Biochemist: The binder covers a patch of helix and loop on an actinomycete PadR family transcriptional regulator, where tyrosines and prolines lie beside basic side chains. The binder is a 91-residue minibinder.

The target is: MIAAEGSGGGDRQAQLLRGVLDMCLLALLDHEPAHGYELVRRLDAAGLAGVGYGTVYPLLTRLRRLGLVTDAVQESPSGPPRKVYALSTEGSRRLAAWKQQWRTFADTVDAAITDAPTTGR

The starting design is: MRREEILERLARSFERRARRHGGHRGEDLRDAAWFAREALELAEELERASEEERERLEKRIVDDAMIAYNVAGGSYNMDRNEERARELLRR

Here is the predicted structure of the unmutated complex.
């Protein structure tokens, strides 16, 4: 009676990544401005695979709407215009704050999952 | 309803809404309309596609439709929008 197969490891990993993907995209742009397809490749190279352009582009659009990234259209002679994304000043500030929040959250989760459930106090 | 009619209606709806909004919302709606129209063009191309081209076109249609749905801000659930986009291939 093991329900492990019902939880699906791939689904759980995708759910966890969704919670940090915004931070990861900002961090990649902090290093260097990029087109969205480049960000997909960089995520994969960083071990955060499984995220397609259909997911990354809307997230970049949201980050732009929040003022955290900027974009400029680069003309493409053989296809649709491409956007080059870069981190804004507010984006840099938000990235620093999100990295600190992540550290605190990760420490809290680690503590919660290693604490004994009995009344050790 | 056929996938082309669905996509054309989406594109027109996004275009109308884009004219009523300024700023980021208007820009987002114009982007959503762009991707809906690209998906429409790809869907029309799919009707003429060889077996070798079919899988590639289907993937592009799904990607573009996902972008259009998600960018327009009409859903809080990207999984649901992926399902909506894949449903287009069954029409």
């Amino acid at each position: 009676m093991i329900a492990a197969e019902g939880s699906g490891g791939g689904d759980r990993q995708a759910q966890l990544l969704r919670g940090v993907l915004d931070m990861c995209l900002l961090a990649l742009l902090d290093h260097e401005p990029a087109h969205g397809y480049e960000l997909v490749r960089r995520l994969d190279a960083a071990g955060l695979a499984g995220v397609g352009y259909g997911t990354v582009y809307p997230l970049l659009t949201r980050l732009r709407r929040l003022g955290l990234v900027t974009d400029a259209v680069q003309e493409s002679p053989s296809g649709p215009p491409r956007k080059v994304y870069a981190l804004s000043t507010e984006g840099s500030r938000r990235l620093a704050a999100w990295k600190q929040q992540w550290r605190t959250f990760a420490d809290t989760v680690d503590a919660a999952i290693t604490d004994a459930p009995t009344t050790g106090r | 309803m056929r996938r082309e009619e669905i996509l054309e209606r989406l594109a027109r709806s996004f275009e109308r809404r884009a004219r009523r909004h300024g700023g980021h919302r208007g820009e987002d709606l114009r982007d959503a309309a762009w991707f809906a129209r690209e998906a429409l063009e790809l869907a029309e191309e799919l009707e003429r596609a060889s077996e070798e081209e079919r899988e590639r076109l289907e993937k592009r249609i799904v990607d573009d439709a996902m972008i259009a749905y998600n960018v327009a801000g009409g859903s809080y659930n990207m999984d649901r929008n992926e399902e909506r986009a894949r449903e287009l291939l069954r029409r």

Structural biologist: Every structure and outcome here is computed, and none is measured. Each mutant is compared with the parent, the best design so far.

Biochemist: What do the binder edits Glu27Thr, Ile67Met and Asn70Val do?

Structural biologist: The mutant ranks lower and has no reliable pose. In the parent, Glu27 pairs with target Arg64, Ile67 lies against Tyr53, Gly54, Tyr57 and Pro58, and Asn70 touches Pro58. Threonine cannot keep that salt bridge, but any edit could be responsible.

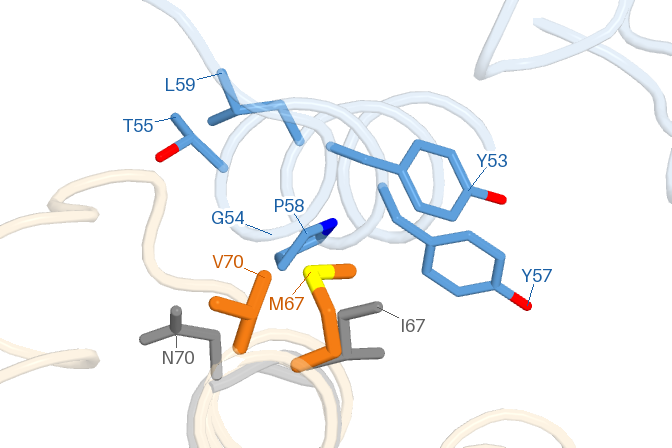
Ile67Met and Asn70Val on the parent's pose near target Tyr53, Tyr57 and Pro58, with old side chains gray, new ones orange and target residues blue. Dashes in these pictures mark polar contacts in a single prediction; the text goes by what most predictions agree on, which may be fewer bonds.

Biochemist: And Asp31Glu, Phe35Tyr and Asp79Glu?

Structural biologist: They are predicted to destabilize the complex, leaving its arrangement uncertain. The parent's Asp31 and Asp79 pair with target Lys83 and Arg18, and Phe35 rests on Tyr57. The charges are kept, so length or the added hydroxyl may matter.

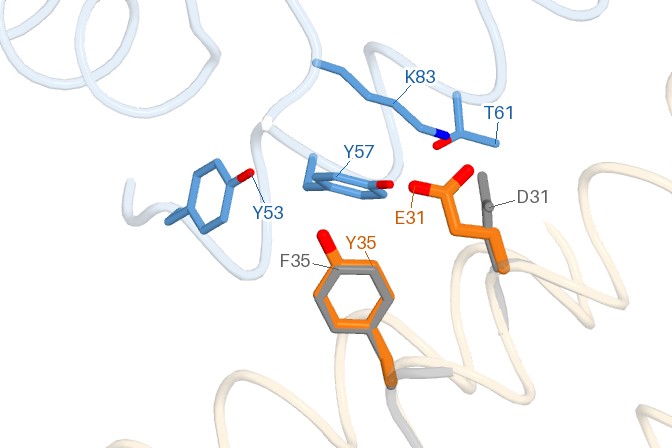
Asp31Glu and Phe35Tyr on the parent's pose, near target Tyr57 and Lys83.

Biochemist: Leu42Phe alone?

Structural biologist: It ranks lower, without a dependable pose. Leu42 has no lasting contact with the target, so the contacts don't explain this.

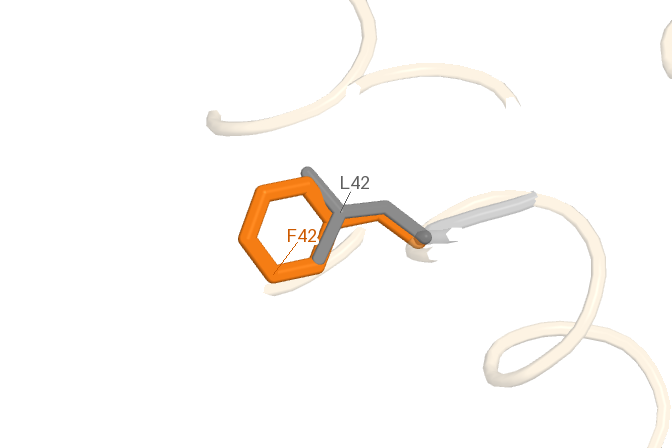
Leu42Phe on the parent's pose, with no target residue close enough to draw.

Biochemist: What about Trp34Tyr, Arg60Met and Asp63Thr?

Structural biologist: This mutant ranks far higher and becomes the parent. The binder shifts. Where Trp34 lay on target Pro80 and Pro81, Tyr34 meets Val73, Arg82 and Lys83, hydrogen bonding to the Lys83 backbone. Positions 60 and 63, previously almost unengaged, both reach target Tyr37, which Met60 also hydrogen bonds through its backbone. Binder Glu27 gains a salt bridge to Arg65 and Asp31 a hydrogen bond to Tyr57, while Asn70 and Val71 leave Pro58. The edits share the credit.

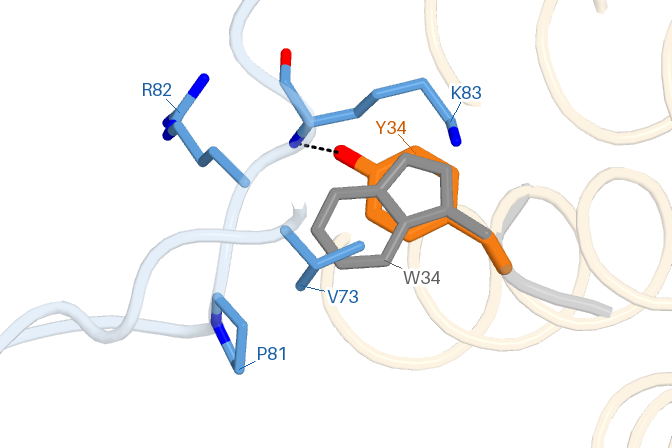
Trp34Tyr, with the old binder laid onto the new pose, beside target Val73, Arg82 and Lys83.

Biochemist: And Leu42Phe on this parent?

Structural biologist: Here it is predicted to stabilize the complex, and it is kept. Phe42 reaches target Tyr37, which leucine did not, although binder Thr63 loses that contact. The shifted pose probably brings Tyr37 within range of the ring, which would explain the different result.

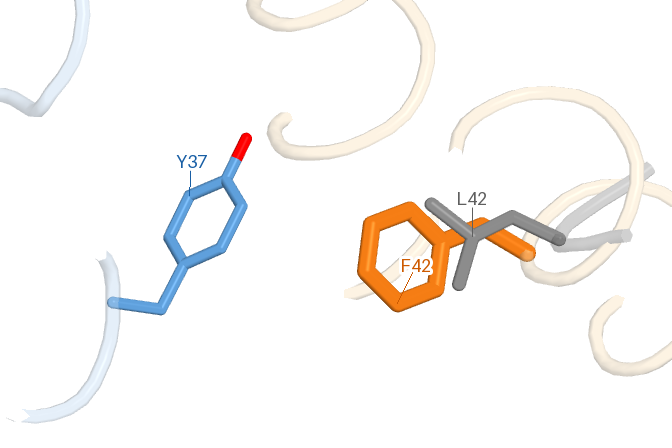
Leu42Phe beside target Tyr37.

Biochemist: Met66Val?

Structural biologist: That ranks lower. Met66 only grazes target Gly54, and the shorter valine makes no consistent contact. So small a loss is a weak explanation; valine's poorer fit in a helix may contribute.

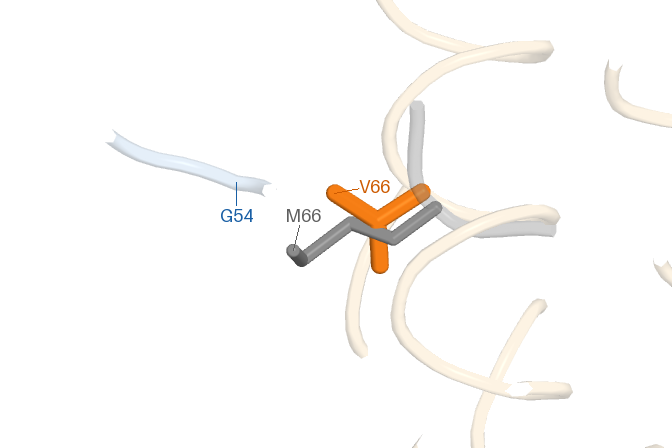
Met66Val near target Gly54.

Biochemist: How do Tyr34Ile, Met60Phe and Val71Ala fare?

Structural biologist: The prediction is a less stable complex. Ile34 keeps only target Lys83, without the hydrogen bond. Phe60 still touches Tyr37 but loses the backbone bond, and Ala71 hardly reaches Tyr57, where valine sat snugly. Several contacts thin at once, so blame can't be assigned.

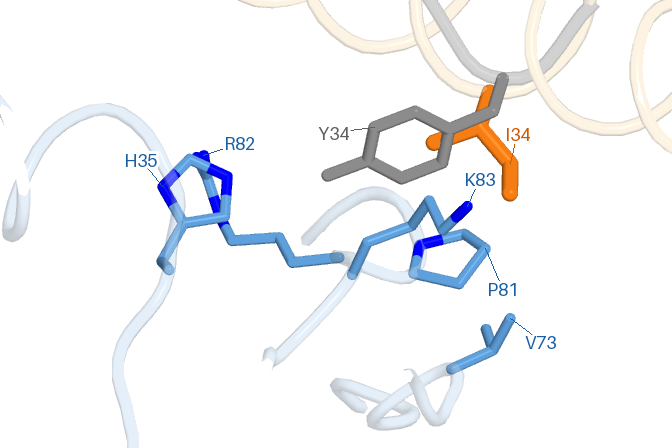
Tyr34Ile beside target Val73, Arg82 and Lys83.

Biochemist: Asp28Trp with Ile67Asn?

Structural biologist: The pair ranks much lower, and no trustworthy pose emerges. Tryptophan cannot replace the salt bridge from Asp28 to target Arg65, and asparagine puts a polar amide where Ile67 covered Tyr53, Gly54 and Tyr57. Either could be costly.

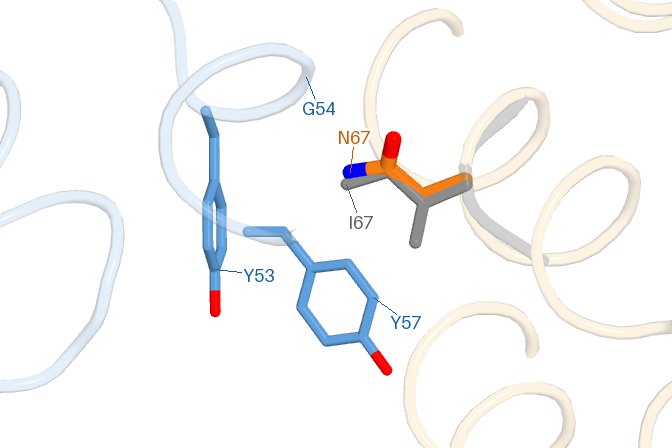
Ile67Asn on the parent's pose, near target Tyr53, Gly54 and Tyr57.

Biochemist: Ile6Phe, His24Pro and Tyr34Glu?

Structural biologist: They are predicted to destabilize the complex greatly, and its geometry becomes doubtful. Ile6 has no steady target contact, but His24 leans on target Arg65, and proline may disturb its helix. Glutamate also removes the ring that lay along Val73, Arg82 and Lys83.

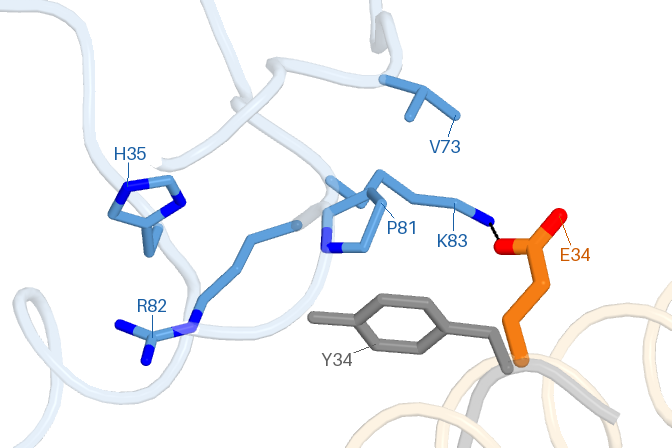
Tyr34Glu near target Val73, Arg82 and Lys83.

Biochemist: What happens with Glu27Thr, Phe35Ile and Met66Lys?

Structural biologist: The mutant ranks far lower, with no credible pose. It gives up the acid paired with target Arg64 and the ring lying against Tyr53 and Tyr57, and adds a charge near Gly54. Their effects can't be separated.

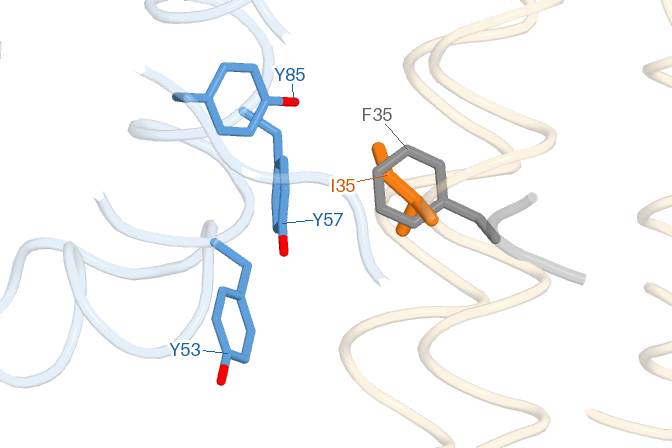
Phe35Ile near target Tyr53 and Tyr57.

Biochemist: Ile67Tyr by itself?

Structural biologist: A large predicted destabilization follows, and the binder can't be placed reliably. Ile67 fits over target Gly54, between Tyr53 and Tyr57. I infer that this shallow spot suits a compact, branched hydrophobe, and tyrosine is the wrong shape. That also fits the mutants carrying methionine or asparagine here.

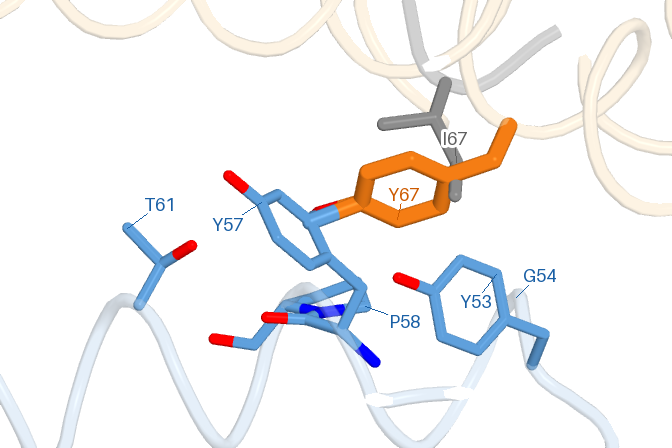
Ile67Tyr near target Tyr53, Gly54, Tyr57 and Pro58.

Biochemist: Glu27Val and Phe35Trp?

Structural biologist: Together they rank much lower, leaving the pose unresolved. Valine cannot pair with target Arg64, and tryptophan may crowd Tyr53 and Tyr57, where phenylalanine fitted.

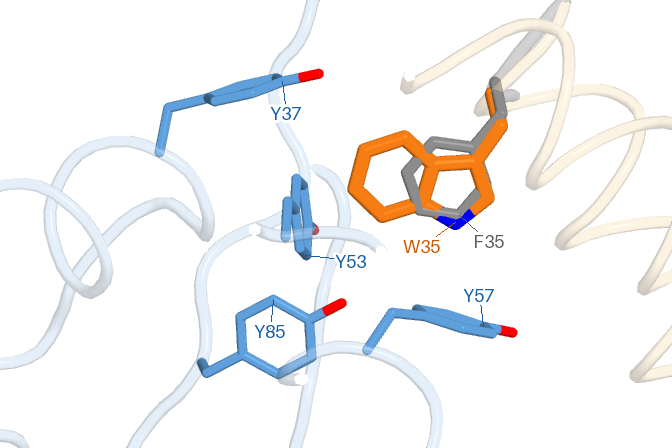
Phe35Trp on the parent's pose, near target Tyr53 and Tyr57.

Biochemist: And Glu27Val with Met66Ser?

Structural biologist: This is predicted to destabilize the complex sharply, again without a convincing pose. Met66 merely brushes target Gly54, so the lost salt bridge to Arg64 is a natural suspect. Still, shortening Met66 alone also lowered the rank.

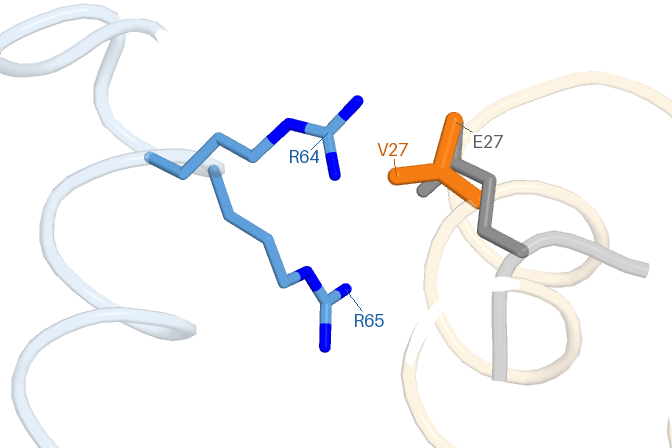
Glu27Val near target Arg64 and Arg65.

Biochemist: What of Glu41Gln and Met78Pro?

Structural biologist: The mutant ranks higher and takes over as parent. Gln41 rests on target Pro80 as glutamate did, and Pro78 skims Gly54, where methionine had no steady contact. Binder Tyr76 gains a hydrogen bond to the Gly54 backbone, and Thr63 regains Tyr37. Proline may stiffen the loop holding Tyr76, though neither edit is tested alone.

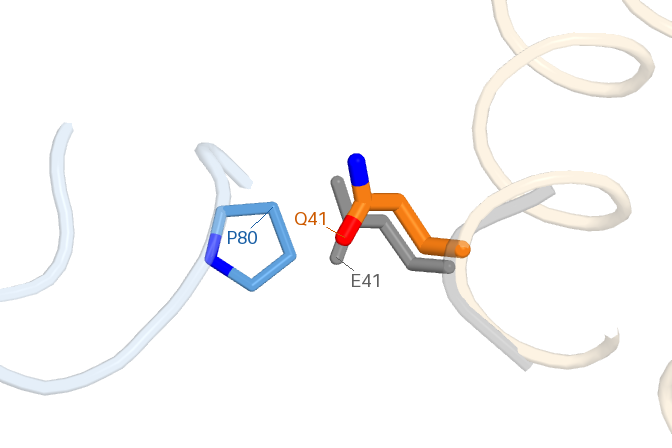
Glu41Gln beside target Pro80.

Biochemist: Tyr34Val and Gln41Tyr?

Structural biologist: They rank lower. Tyr41 spans target Gly79 and Pro80, and binder Glu38 also reaches Pro80, but Val34 only grazes Val73, Pro81 and Lys83 and loses the hydrogen bond. The added loop contacts apparently don't compensate.

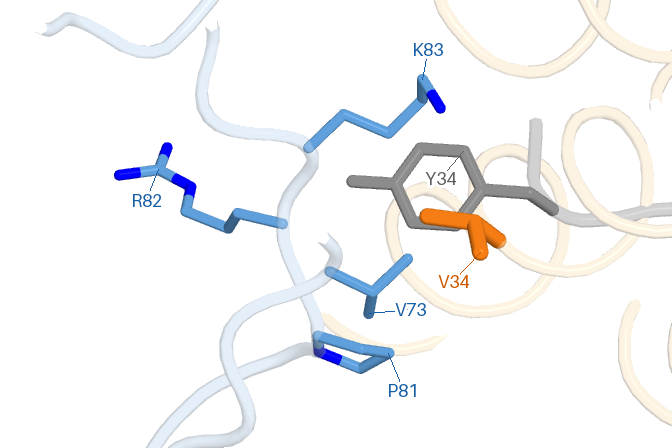
Tyr34Val near target Val73, Pro81 and Lys83.

Biochemist: Tyr34Phe, Glu38Gly and Val71Thr?

Structural biologist: These are predicted to destabilize the complex. Phe34 keeps the packing but not the bond to the target's Lys83 backbone, suggesting a role for the hydroxyl. Gly38 may loosen its helix, and Thr71 scarcely meets Tyr57. Binder Phe42 also trades Tyr37 for Pro80, and Phe35 trades Tyr53 for Lys83, so the hydroxyl's effect isn't isolated.

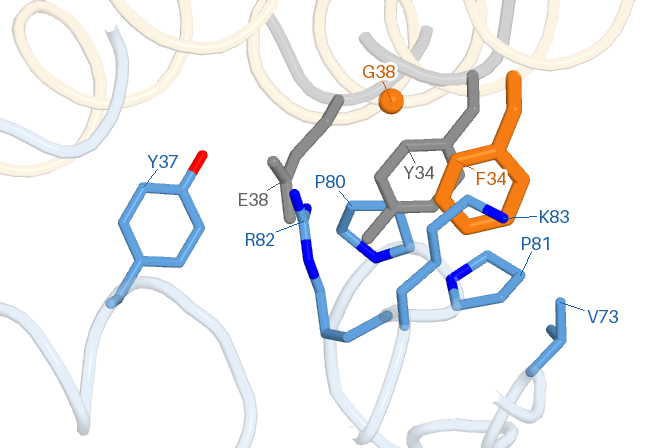
Tyr34Phe and Glu38Gly near target Tyr37, Val73, Pro80 and Lys83.

Biochemist: And Met60Arg, restoring the original residue?

Structural biologist: It ranks about level, so the parent stays. Arg60 still lies on target Tyr37, though without the backbone bond, and Thr63 loses Tyr37. Binder Tyr76 swaps its hydrogen bond from Gly54 to Arg65. Either long side chain seems to serve at position 60.

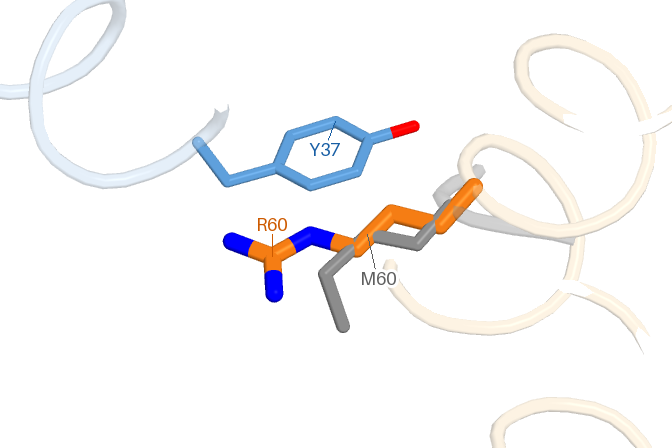
Met60Arg beside target Tyr37.

Biochemist: His24Lys with Val71Ile?

Structural biologist: That mutant ranks far lower and lacks a reliable pose. Lysine puts a positive charge where histidine leaned on target Arg65, and isoleucine adds bulk against Tyr57. Repulsion or crowding could be at work.

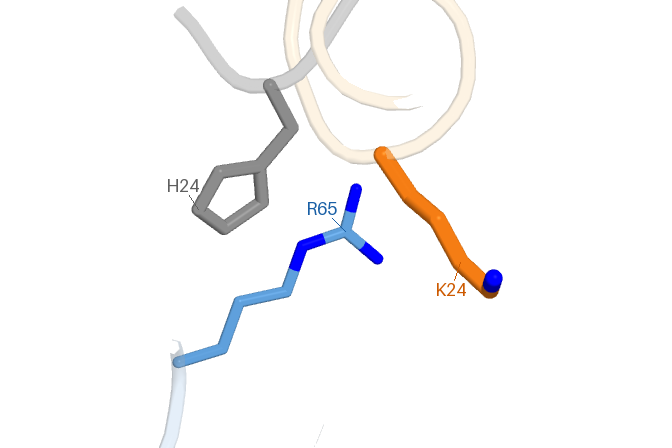
His24Lys near target Arg65.

Biochemist: Which design comes out best?

Structural biologist: The one carrying Trp34Tyr, Glu41Gln, Leu42Phe, Arg60Met, Asp63Thr and Met78Pro. It ranks far higher than the start, with a confidently predicted interface.

Its sequence is: MRREEILERLARSFERRARRHGGHRGEDLRDAAYFAREALQFAEELERASEEERERLEKMIVTDAMIAYNVAGGSYNPDRNEERARELLRR

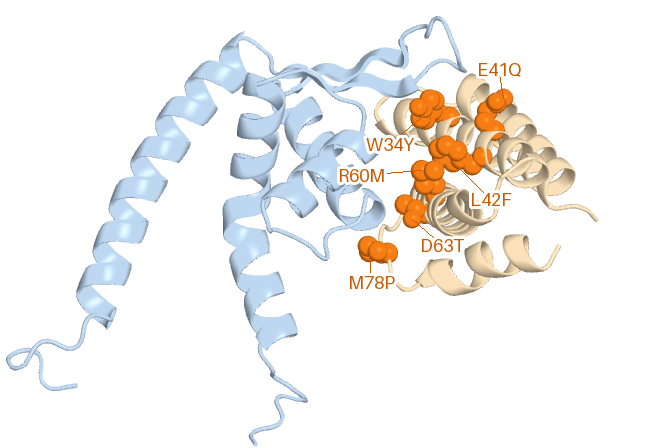
The whole final complex, with the target pale blue, the binder pale orange and side chains that differ from the start as orange spheres.

Biochemist: So what does this target want from a binder?

Structural biologist: The predictions favor acids at binder positions 27, 28 and 31, facing target Arg64, Arg65 and Lys83, even though binder Asp31 sits near the target's like-charged Asp71. They favor Phe35, Ile67 and Val71 as a closely fitted nonpolar cover for target Tyr53, Gly54 and Tyr57, and a tyrosine at 34 that both packs and bonds to the Lys83 backbone. Target Tyr37 is enclosed by binder Phe42, Thr63, Asp64 and a long side chain at 60, while the binder's loop sets Tyr76 against Gly54.

They disfavor tyrosine at 67 and valine at 66, each tested alone. On weaker evidence from combined edits, avoid removing the acids, replacing Tyr34, resizing 35 or 71, or putting lysine or proline at 24. And an edit's value can depend on the rest of the binder, as Phe42 shows.